Designing an antibody Fv against the AP-1 gamma-1 GAE domain

The target is the GAE domain of AP-1 complex subunit gamma-1 from Mycosarcoma maydis.

Target sequence: TVAKSHTVYTKHGLTITLTPTTNPARPEIVHITARFTSATSAISNINFQAAVPKTHKLQMQAISNSTVHPDSTETQPLRVMVPPGAAVRLRLRIAFQVDGHSVQDQTDWAQPS

Starting Fv, numbered sequentially along each chain: VH: EVQLVQSGAEVKKPGESLKISCKGSGYNSDGSYIGWVRQMPGKGLEWMGMIDFFFGDTYYSEKFKVQVTISADKSISTAYLQWSSLKASDTAMYYCAREDMFKNSEGDYWGQGTLVTVSS VL: DIVMTQTPLSLSVTPGQPASISCRSSQSLEDEFMNALLHWYLQKPGQSPQLLIYEVYKRASGVPDRFSGSGSGTDFTLKISRVEAEDVGVYYCMQDVDPLETFGQGTKVEIK

The predicted pose of the binder on its target:
């Protein structure tokens, strides 16, 4: 089936979506692809951080490029180990530069049931 | 500059209630755990529990989970440790400590300690 | 709960000589997601504990390079290459892998 994408941030021309997937062989591990797109201006020096509840575990790989241009998409793989019966919950921080301004923001995401 | 400032020393009698505080500044409280550590006179450090300022979860050592309540007021970046009925054996130094939820070690700081003395 | 066992519990060291402190956990502190979250703290007389080494071998800001950490799995070591008078205090290992964190018993380091 097609993995469902979730928009977790849309401000200042930057859009971030998360696409969670699982492998039936390891159902406790949720793989998440974060995707970064830009509406009109290049967005640079992207720093995307995530945190999980103390009962969960998280690994993040590097973003594919810390600059995203309007005609491209950049990605950052994450994986989360969840305890039995729990869903992924993320606290997110994002920092970047656009049009000569520095932006720092926070948001959250909980995987729908 | 990150700071954790704890409430002042307390002298109490057995059976009394007590709530001590740990106020943080210089960091985003939404990205923090605040833990409580007991040190009985002449003894080592004992982790009591912690609170997650963002997810709202509390975690307790088995030894302490029915003896104390840990809570927070996010609007003033303050965590609390509370007893409903103190015992003489609760006499100790109590530290709070901040742990960065995003695992940045530069955000890990300790308060100055609150001495609690429980005697008749 | 993960039990952390320190040895020795007390050290008396001549200034300038090395010191070594062992910390053993009741279960592995490593898994496929993360490096061991094993930390070392120093509590100097009359002070709050302070972070010395985090994640086994990483020195906290301002910590001299005479302090080093090593180990893996269940066995970890803190070394001080040359003990100085200011290093006196109680050293604790602590694990942060389990949501229920635990400290070792502490190792008192004194100058003789």

All structures and binding outcomes here are computed predictions, with no measurements behind them.

The first mutant carries heavy-chain D30→E with light-chain D31→S and F33→L. In the starting design, our initial incumbent, the aspartates form salt bridges with target R91 and K57 respectively, and the phenylalanine lies across a target patch of I29, K57 to Q59 and R79 to M81. Do these replacements cost us anything in binding?

Prediction: Yes, a great deal of binding is lost, and the incumbent stays. The glutamate keeps the bridge to R91, but the serine lets go of K57 and the leucine reaches only R79 and M81. The thinner light-chain contact may be responsible, though no replacement is tested alone.

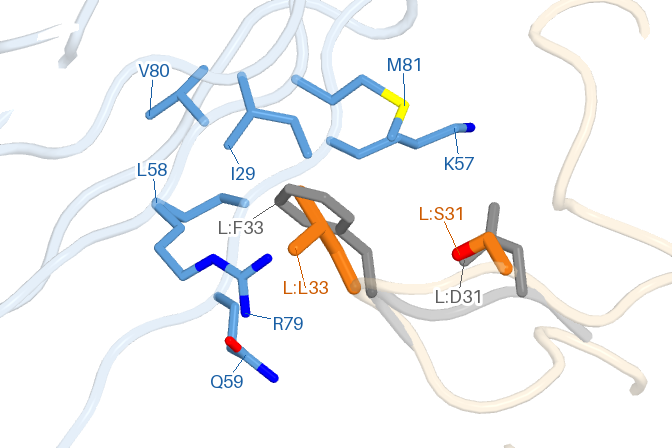
Light-chain F33→L and D31→S, with old side chains in gray, new ones in orange and target residues, including K57, R79 and M81, in blue. Each close-up shows one of several predicted models, with close polar atoms joined by dashes; the text follows the consensus of the predictions, so the two can differ.

Heavy-chain Y59→W comes with light-chain D31→Y and F33→Q. The original tyrosine rests against target K54 and hydrogen-bonds to its backbone, while the light-chain pair holds target K57 and the surrounding patch. Does this mutant make the association less stable?

Prediction: Yes, far less stable, and it is dropped. It cannot be placed reliably on the target, so contacts offer no explanation.

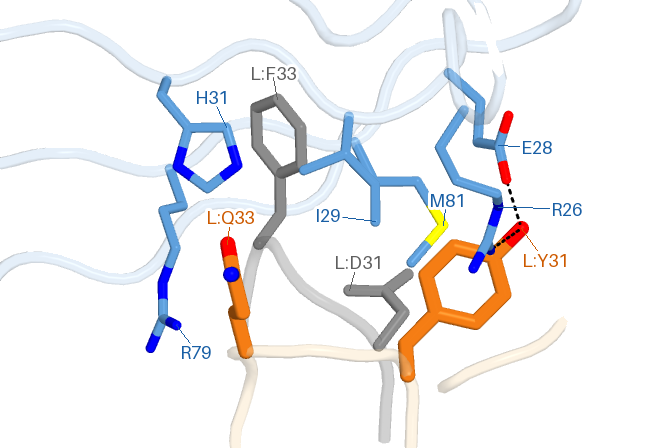
Light-chain F33→Q and D31→Y near target R26, I29, R79 and M81, with the old binder laid onto the new pose.

Consider heavy-chain D57→G and M101→I with light-chain F33→L and D96→G. Heavy-chain D57 grazes target P53 and R89, and the methionine meets target A51 and R91. Light-chain F33 covers its patch, and light-chain D96 pairs with target K54. Is this mutant better, worse or the same as the incumbent at binding?

Prediction: Worse, so it is set aside. The isoleucine keeps the methionine's partners and the leucine retains part of the patch, but neither glycine holds the target steadily. Losing a negative charge beside target K54 plausibly contributes.

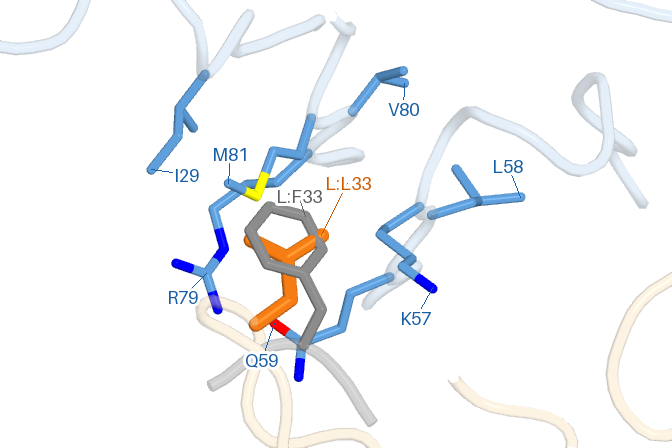
Light-chain F33→L beside target I29, K57 to Q59 and R79 to M81.

Heavy-chain Y33→N is combined with light-chain F33→L, Y57→S and D98→T. The heavy-chain tyrosine hydrogen-bonds to the backbone of target V52 and K54. In the light chain, F33 covers its patch, Y57 has no lasting contact and D98 brushes target K54. Tell me whether these replacements compromise binding.

Prediction: Yes, binding is compromised, and none is kept. The asparagine loses the tyrosine's hydrogen bonds, the leucine misses target V80 and M81, and the serine and threonine add little. These losses may matter together, but their shares are unclear.

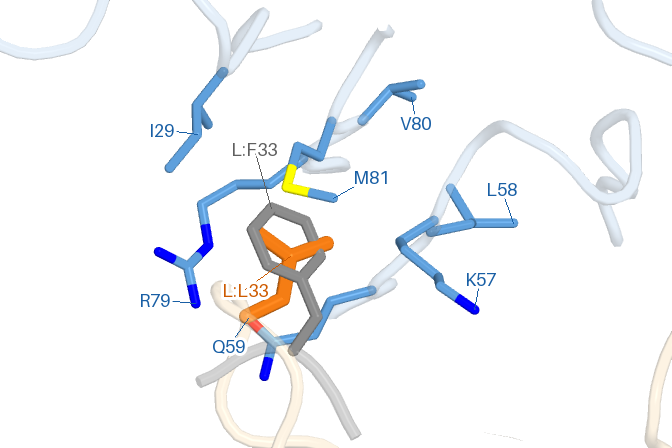
Light-chain F33→L with target residues including Q59, V80 and M81.

Now take heavy-chain D30→E, Y33→N and F55→D with light-chain A36→V. The aspartate pairs with target R91, the tyrosine bonds to target V52 and K54, and the phenylalanine sits against target V52, P53 and R89 to R91. The alanine has no steady partner. Would this mutant tighten or loosen the grip?

Prediction: Neither, likely, and the incumbent remains. Heavy-chain N33 again loses contact, but heavy-chain D55 forms a salt bridge with target R89, and heavy-chain D52 gains a hydrogen bond to the target K54 backbone. New polar contacts may offset the lost aromatic packing.

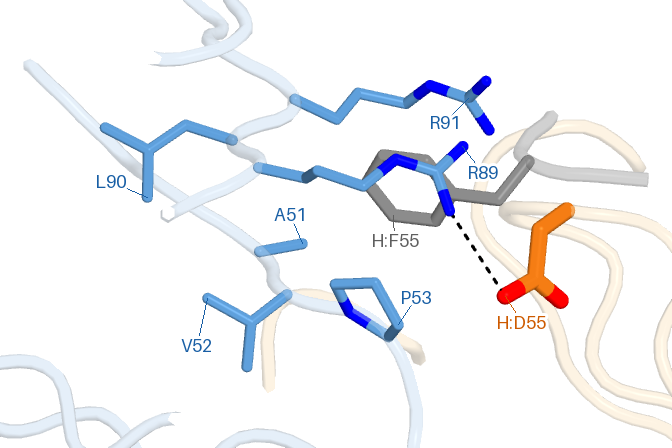
Heavy-chain F55→D among target A51 to P53 and R89 to R91.

Heavy-chain D30→T, G31→N and M101→I arrive with light-chain V97→F. The aspartate bridges to target R91, the glycine skims target R93, the methionine meets target A51 and R91, and the valine has no regular contact. Does this mutant bind more tightly or more loosely than the incumbent?

Prediction: Slightly more tightly, and it becomes the incumbent with all four replacements. The asparagine hydrogen-bonds to target Q106, the isoleucine preserves the packing, and the phenylalanine grazes target K57. The new hydrogen bond may help make up for the salt bridge that the threonine gives up.

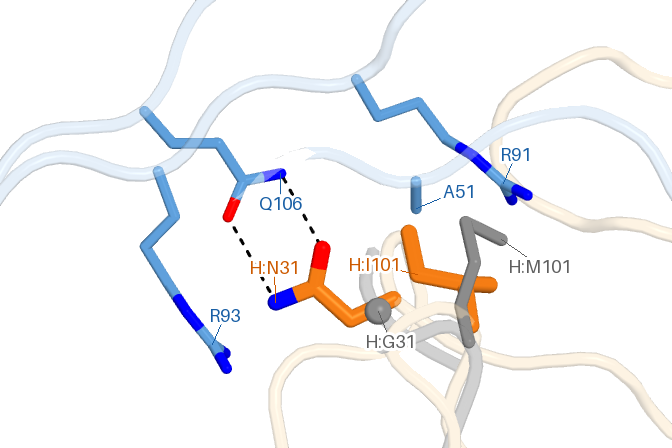
Heavy-chain M101→I and G31→N with target A51, R91, R93 and Q106.

Heavy-chain F55→Q and F102→S accompany light-chain F33→M. The first ring contacts target P53, R89 and R91, the second spans target Q49 to A51, R91 and R93, and the third covers the patch around target L58. Do these replacements cost us any binding?

Prediction: Yes, binding is lost, and the incumbent stands. The glutamine hydrogen-bonds to R89 and the methionine retains much of the patch, but the serine hardly reaches A51. Losing heavy-chain F102 is a likely cause, since serine cannot cover the target's strands as a broad ring does.

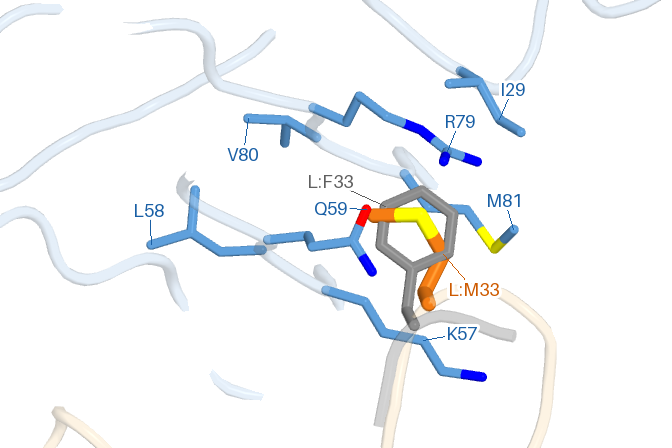
Light-chain F33→M beside target I29, K57 to Q59 and R79 to M81.

Another mutant has heavy-chain D57→E with light-chain F33→D and F97→Y. In the incumbent, the aspartate pairs with target R89, light-chain F33 covers its patch, and light-chain F97 brushes target K57. Does the association become less stable?

Prediction: No, stability is about the same, and nothing is carried forward. The bridge to R89 disappears, and light-chain D33 keeps only a backbone hydrogen bond to target Q59. The tyrosine rests on target K57 and bonds to it through its own backbone, which may compensate.

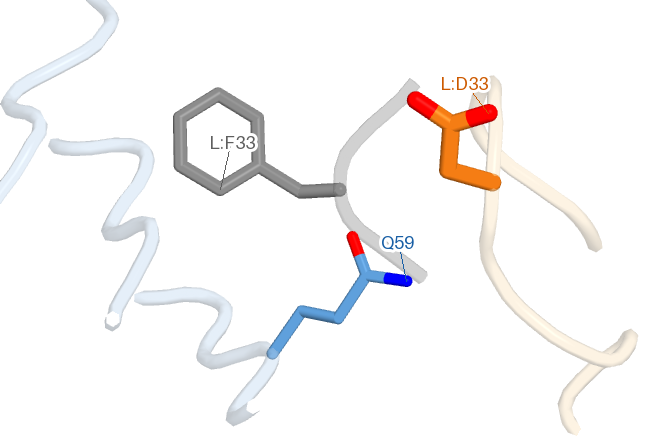
Light-chain F33→D at target Q59, with the old binder laid onto the new pose.

Heavy-chain D52→E joins light-chain F33→L and A36→V. The aspartate forms a salt bridge with target R91, the phenylalanine covers its patch, and the alanine lacks a steady partner. Is this mutant better, worse or the same as the incumbent at binding?

Prediction: Better, and all three replacements pass into the new incumbent. The glutamate lies against target K54 and hydrogen-bonds to its backbone, the leucine keeps most of the patch, and the valine makes no lasting contact. Glutamate's extra reach is a plausible cause, as the other replacements appear earlier in mutants that gain nothing, but it is not isolated.

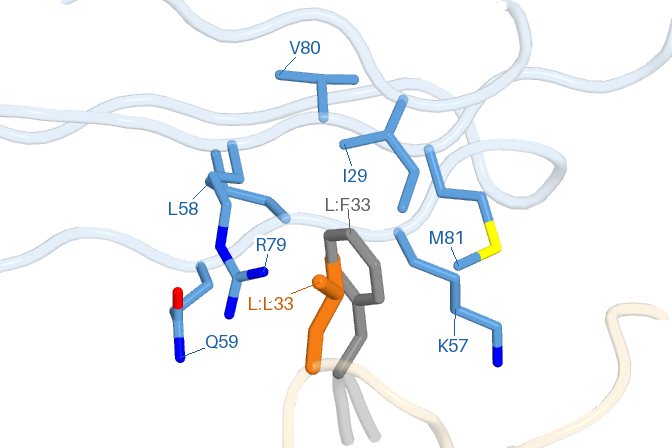
Light-chain F33→L with target residues including K57, L58, Q59, R79 and M81.

Consider heavy-chain N31→E with light-chain D31→E and P99→Y. The asparagine hydrogen-bonds to target R91 and Q106, the aspartate now only grazes target K57, and the proline sits against target K54 and T55. Tell me whether this compromises binding.

Prediction: Yes, severely, and the mutant is discarded. Heavy-chain E31 and light-chain E31 gain salt bridges to target R93 and R26 respectively, and the tyrosine keeps the proline's partners. However, heavy-chain E52 loses its bond to the K54 backbone. A bulky ring in place of rigid proline may disturb the fit around that lysine.

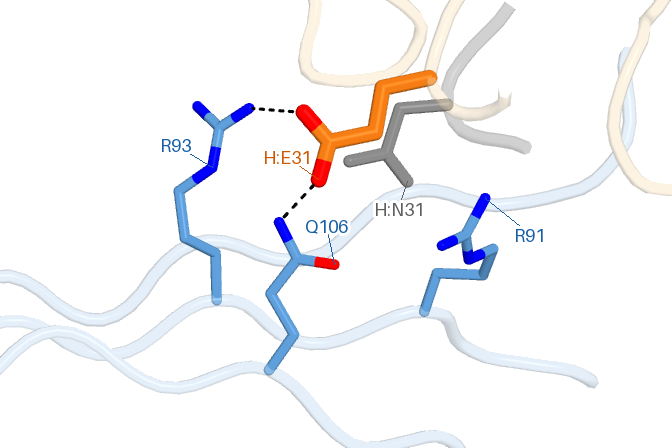
Heavy-chain N31→E with target R91, R93 and Q106.

Heavy-chain E52→I, F54→K, Y59→H and I101→A come together. The glutamate and tyrosine both contact target K54, the phenylalanine leans on target R91 and D108, and the isoleucine meets target A51 and R91. Would these replacements tighten or loosen the grip?

Prediction: Loosen it greatly, so the incumbent stays. No dependable bound arrangement emerges. Removing an acid and adding a lysine could be unfavorable on this basic surface, but that is conjecture.

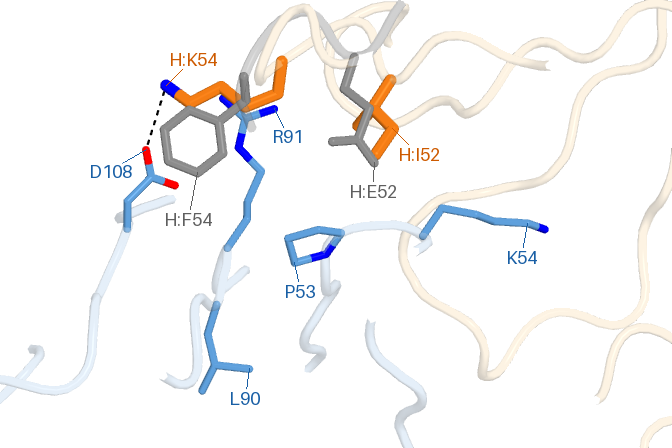
Heavy-chain F54→K and E52→I with target P53, K54, L90, R91 and D108.

Take heavy-chain Y59→Q, I101→M and N104→W. The tyrosine rests on target K54 and T55, the isoleucine meets target A51 and R91, and the asparagine skims target R93. Does this mutant bind more tightly or more loosely than the incumbent?

Prediction: More loosely, and it is not kept. The methionine retains the isoleucine's partners, the tryptophan finds no steady one, and the glutamine only brushes T55. Lost aromatic packing on the target's K54 loop seems the likeliest reason.

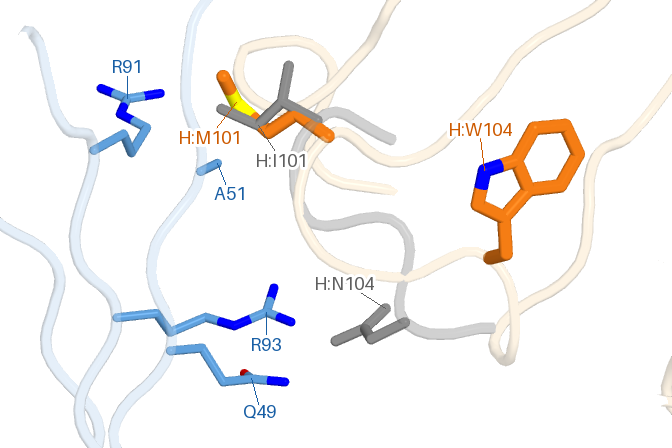
Heavy-chain I101→M and N104→W with target Q49, A51, R91 and R93.

Heavy-chain F53→L accompanies light-chain N35→P and F97→H. The heavy-chain ring has no lasting contact, the asparagine grazes target K57 and L58, and the backbone of light-chain F97 hydrogen-bonds to target K57. Does this mutant cost us anything in binding?

Prediction: No appreciable cost; binding holds, and the incumbent remains. The leucine and proline have no steady partners, and the histidine just reaches K57. These side chains probably carry little of the interface.

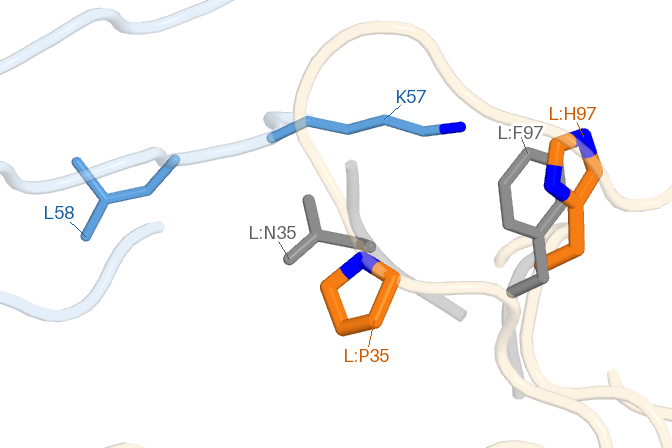
Light-chain N35→P and F97→H beside target K57 and L58.

Heavy-chain N104→R comes with light-chain F97→H and E101→L. The asparagine skims target R93, the phenylalanine's backbone bonds to target K57, and the glutamate pairs with target K54. Do these replacements make the association less stable?

Prediction: No, stability is about the same, and the incumbent is retained. The histidine keeps the backbone bond, while the arginine and leucine make no regular contact. The other acids around target K54 may cushion the lost salt bridge.

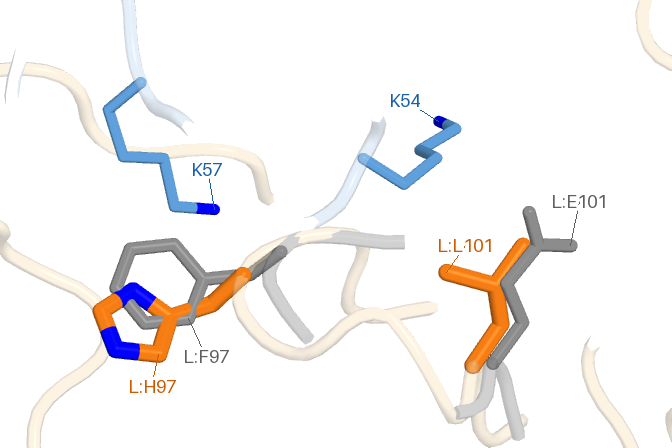
Light-chain F97→H and E101→L with target K54 and K57.

Heavy-chain E52→I is combined with light-chain E32→W and P99→Y. The heavy-chain glutamate bonds to the target K54 backbone, the light-chain glutamate pairs with target R26 and touches target M81, and the proline meets target K54 and T55. Is this mutant better, worse or the same as the incumbent at binding?

Prediction: Far worse, and it is dropped. The tryptophan trades the salt bridge for packing on target I29, R79 and M81. The tyrosine keeps the proline's partners, but the isoleucine loses K54, and heavy-chain E99 loses its salt bridge to that lysine. Disruption around K54 is again a plausible cause.

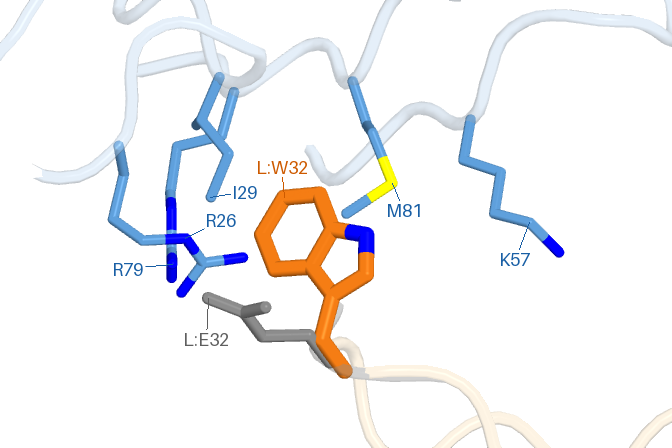
Light-chain E32→W with target R26, I29, K57, R79 and M81.

Heavy-chain N104→R joins light-chain M34→E and D98→T. The asparagine and methionine lightly touch target R93 and Q59 respectively, and the aspartate has no steady partner. Does this mutant bind more tightly or more loosely than the incumbent?

Prediction: More tightly, and it becomes the incumbent. The replacements' own contacts do not explain why: the arginine sits near the like charge of target K54, the glutamate only grazes Q59, and the threonine has no lasting contact. Light-chain N35 now rests against target Q59 and hydrogen-bonds to it, so the benefit may be indirect.

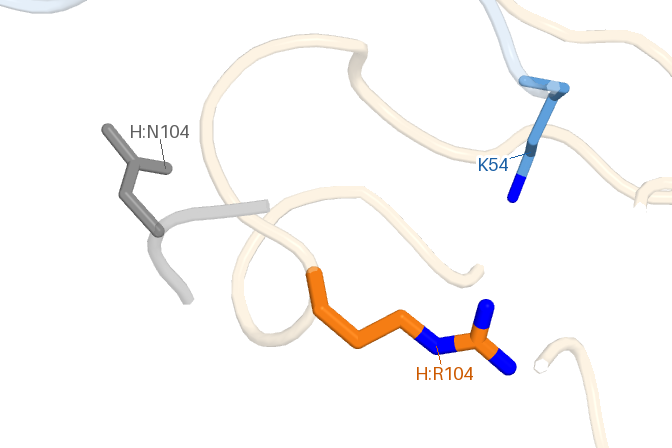
Heavy-chain N104→R near target K54, with the old binder laid onto the new pose.

This last incumbent is the best design overall, with a confidently modelled interface and far better predicted binding than the start. It carries heavy-chain D30→T, G31→N, D52→E, M101→I and N104→R, and light-chain F33→L, M34→E, A36→V, V97→F and D98→T.

Final sequence: VH: EVQLVQSGAEVKKPGESLKISCKGSGYNSTNSYIGWVRQMPGKGLEWMGMIEFFFGDTYYSEKFKVQVTISADKSISTAYLQWSSLKASDTAMYYCAREDIFKRSEGDYWGQGTLVTVSS VL: DIVMTQTPLSLSVTPGQPASISCRSSQSLEDELENVLLHWYLQKPGQSPQLLIYEVYKRASGVPDRFSGSGSGTDFTLKISRVEAEDVGVYYCMQDFTPLETFGQGTKVEIK

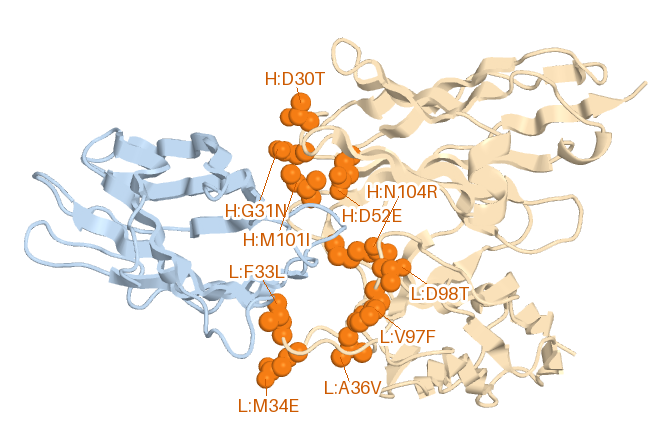
The whole final complex, with the target in pale blue, the binder in pale orange and side chains that differ from the start as orange spheres.

The predictions favor a binder that surrounds target K54 with acids and close packing. Heavy-chain E99 and light-chain D96 and E101 supply salt bridges, though the last appears dispensable. Heavy-chain E52 reaches the lysine's backbone, while heavy-chain Y33, M50 and Y59 and light-chain P99 enclose it.

Along the target strands bearing A51 and R91, they favor aromatic rings at heavy-chain 54 and 102, a nonpolar side chain at heavy-chain 101 and small hydrogen-bonding ones at heavy-chain 30 and 31. Heavy-chain 55 suits phenylalanine, though an acid pairing with target R89 is tolerated in one combination. Light-chain 33 needs no ring, since leucine can cover its patch, and the favored design flanks it with light-chain E32 at target R26 and light-chain N35 at target Q59.

The predictions argue against tyrosine at light-chain 99, isoleucine at heavy-chain 52, glycine at light-chain 96, and replacing the rings at heavy-chain 54, 59 or 102. Each of these warnings is an inference from mutants with several replacements.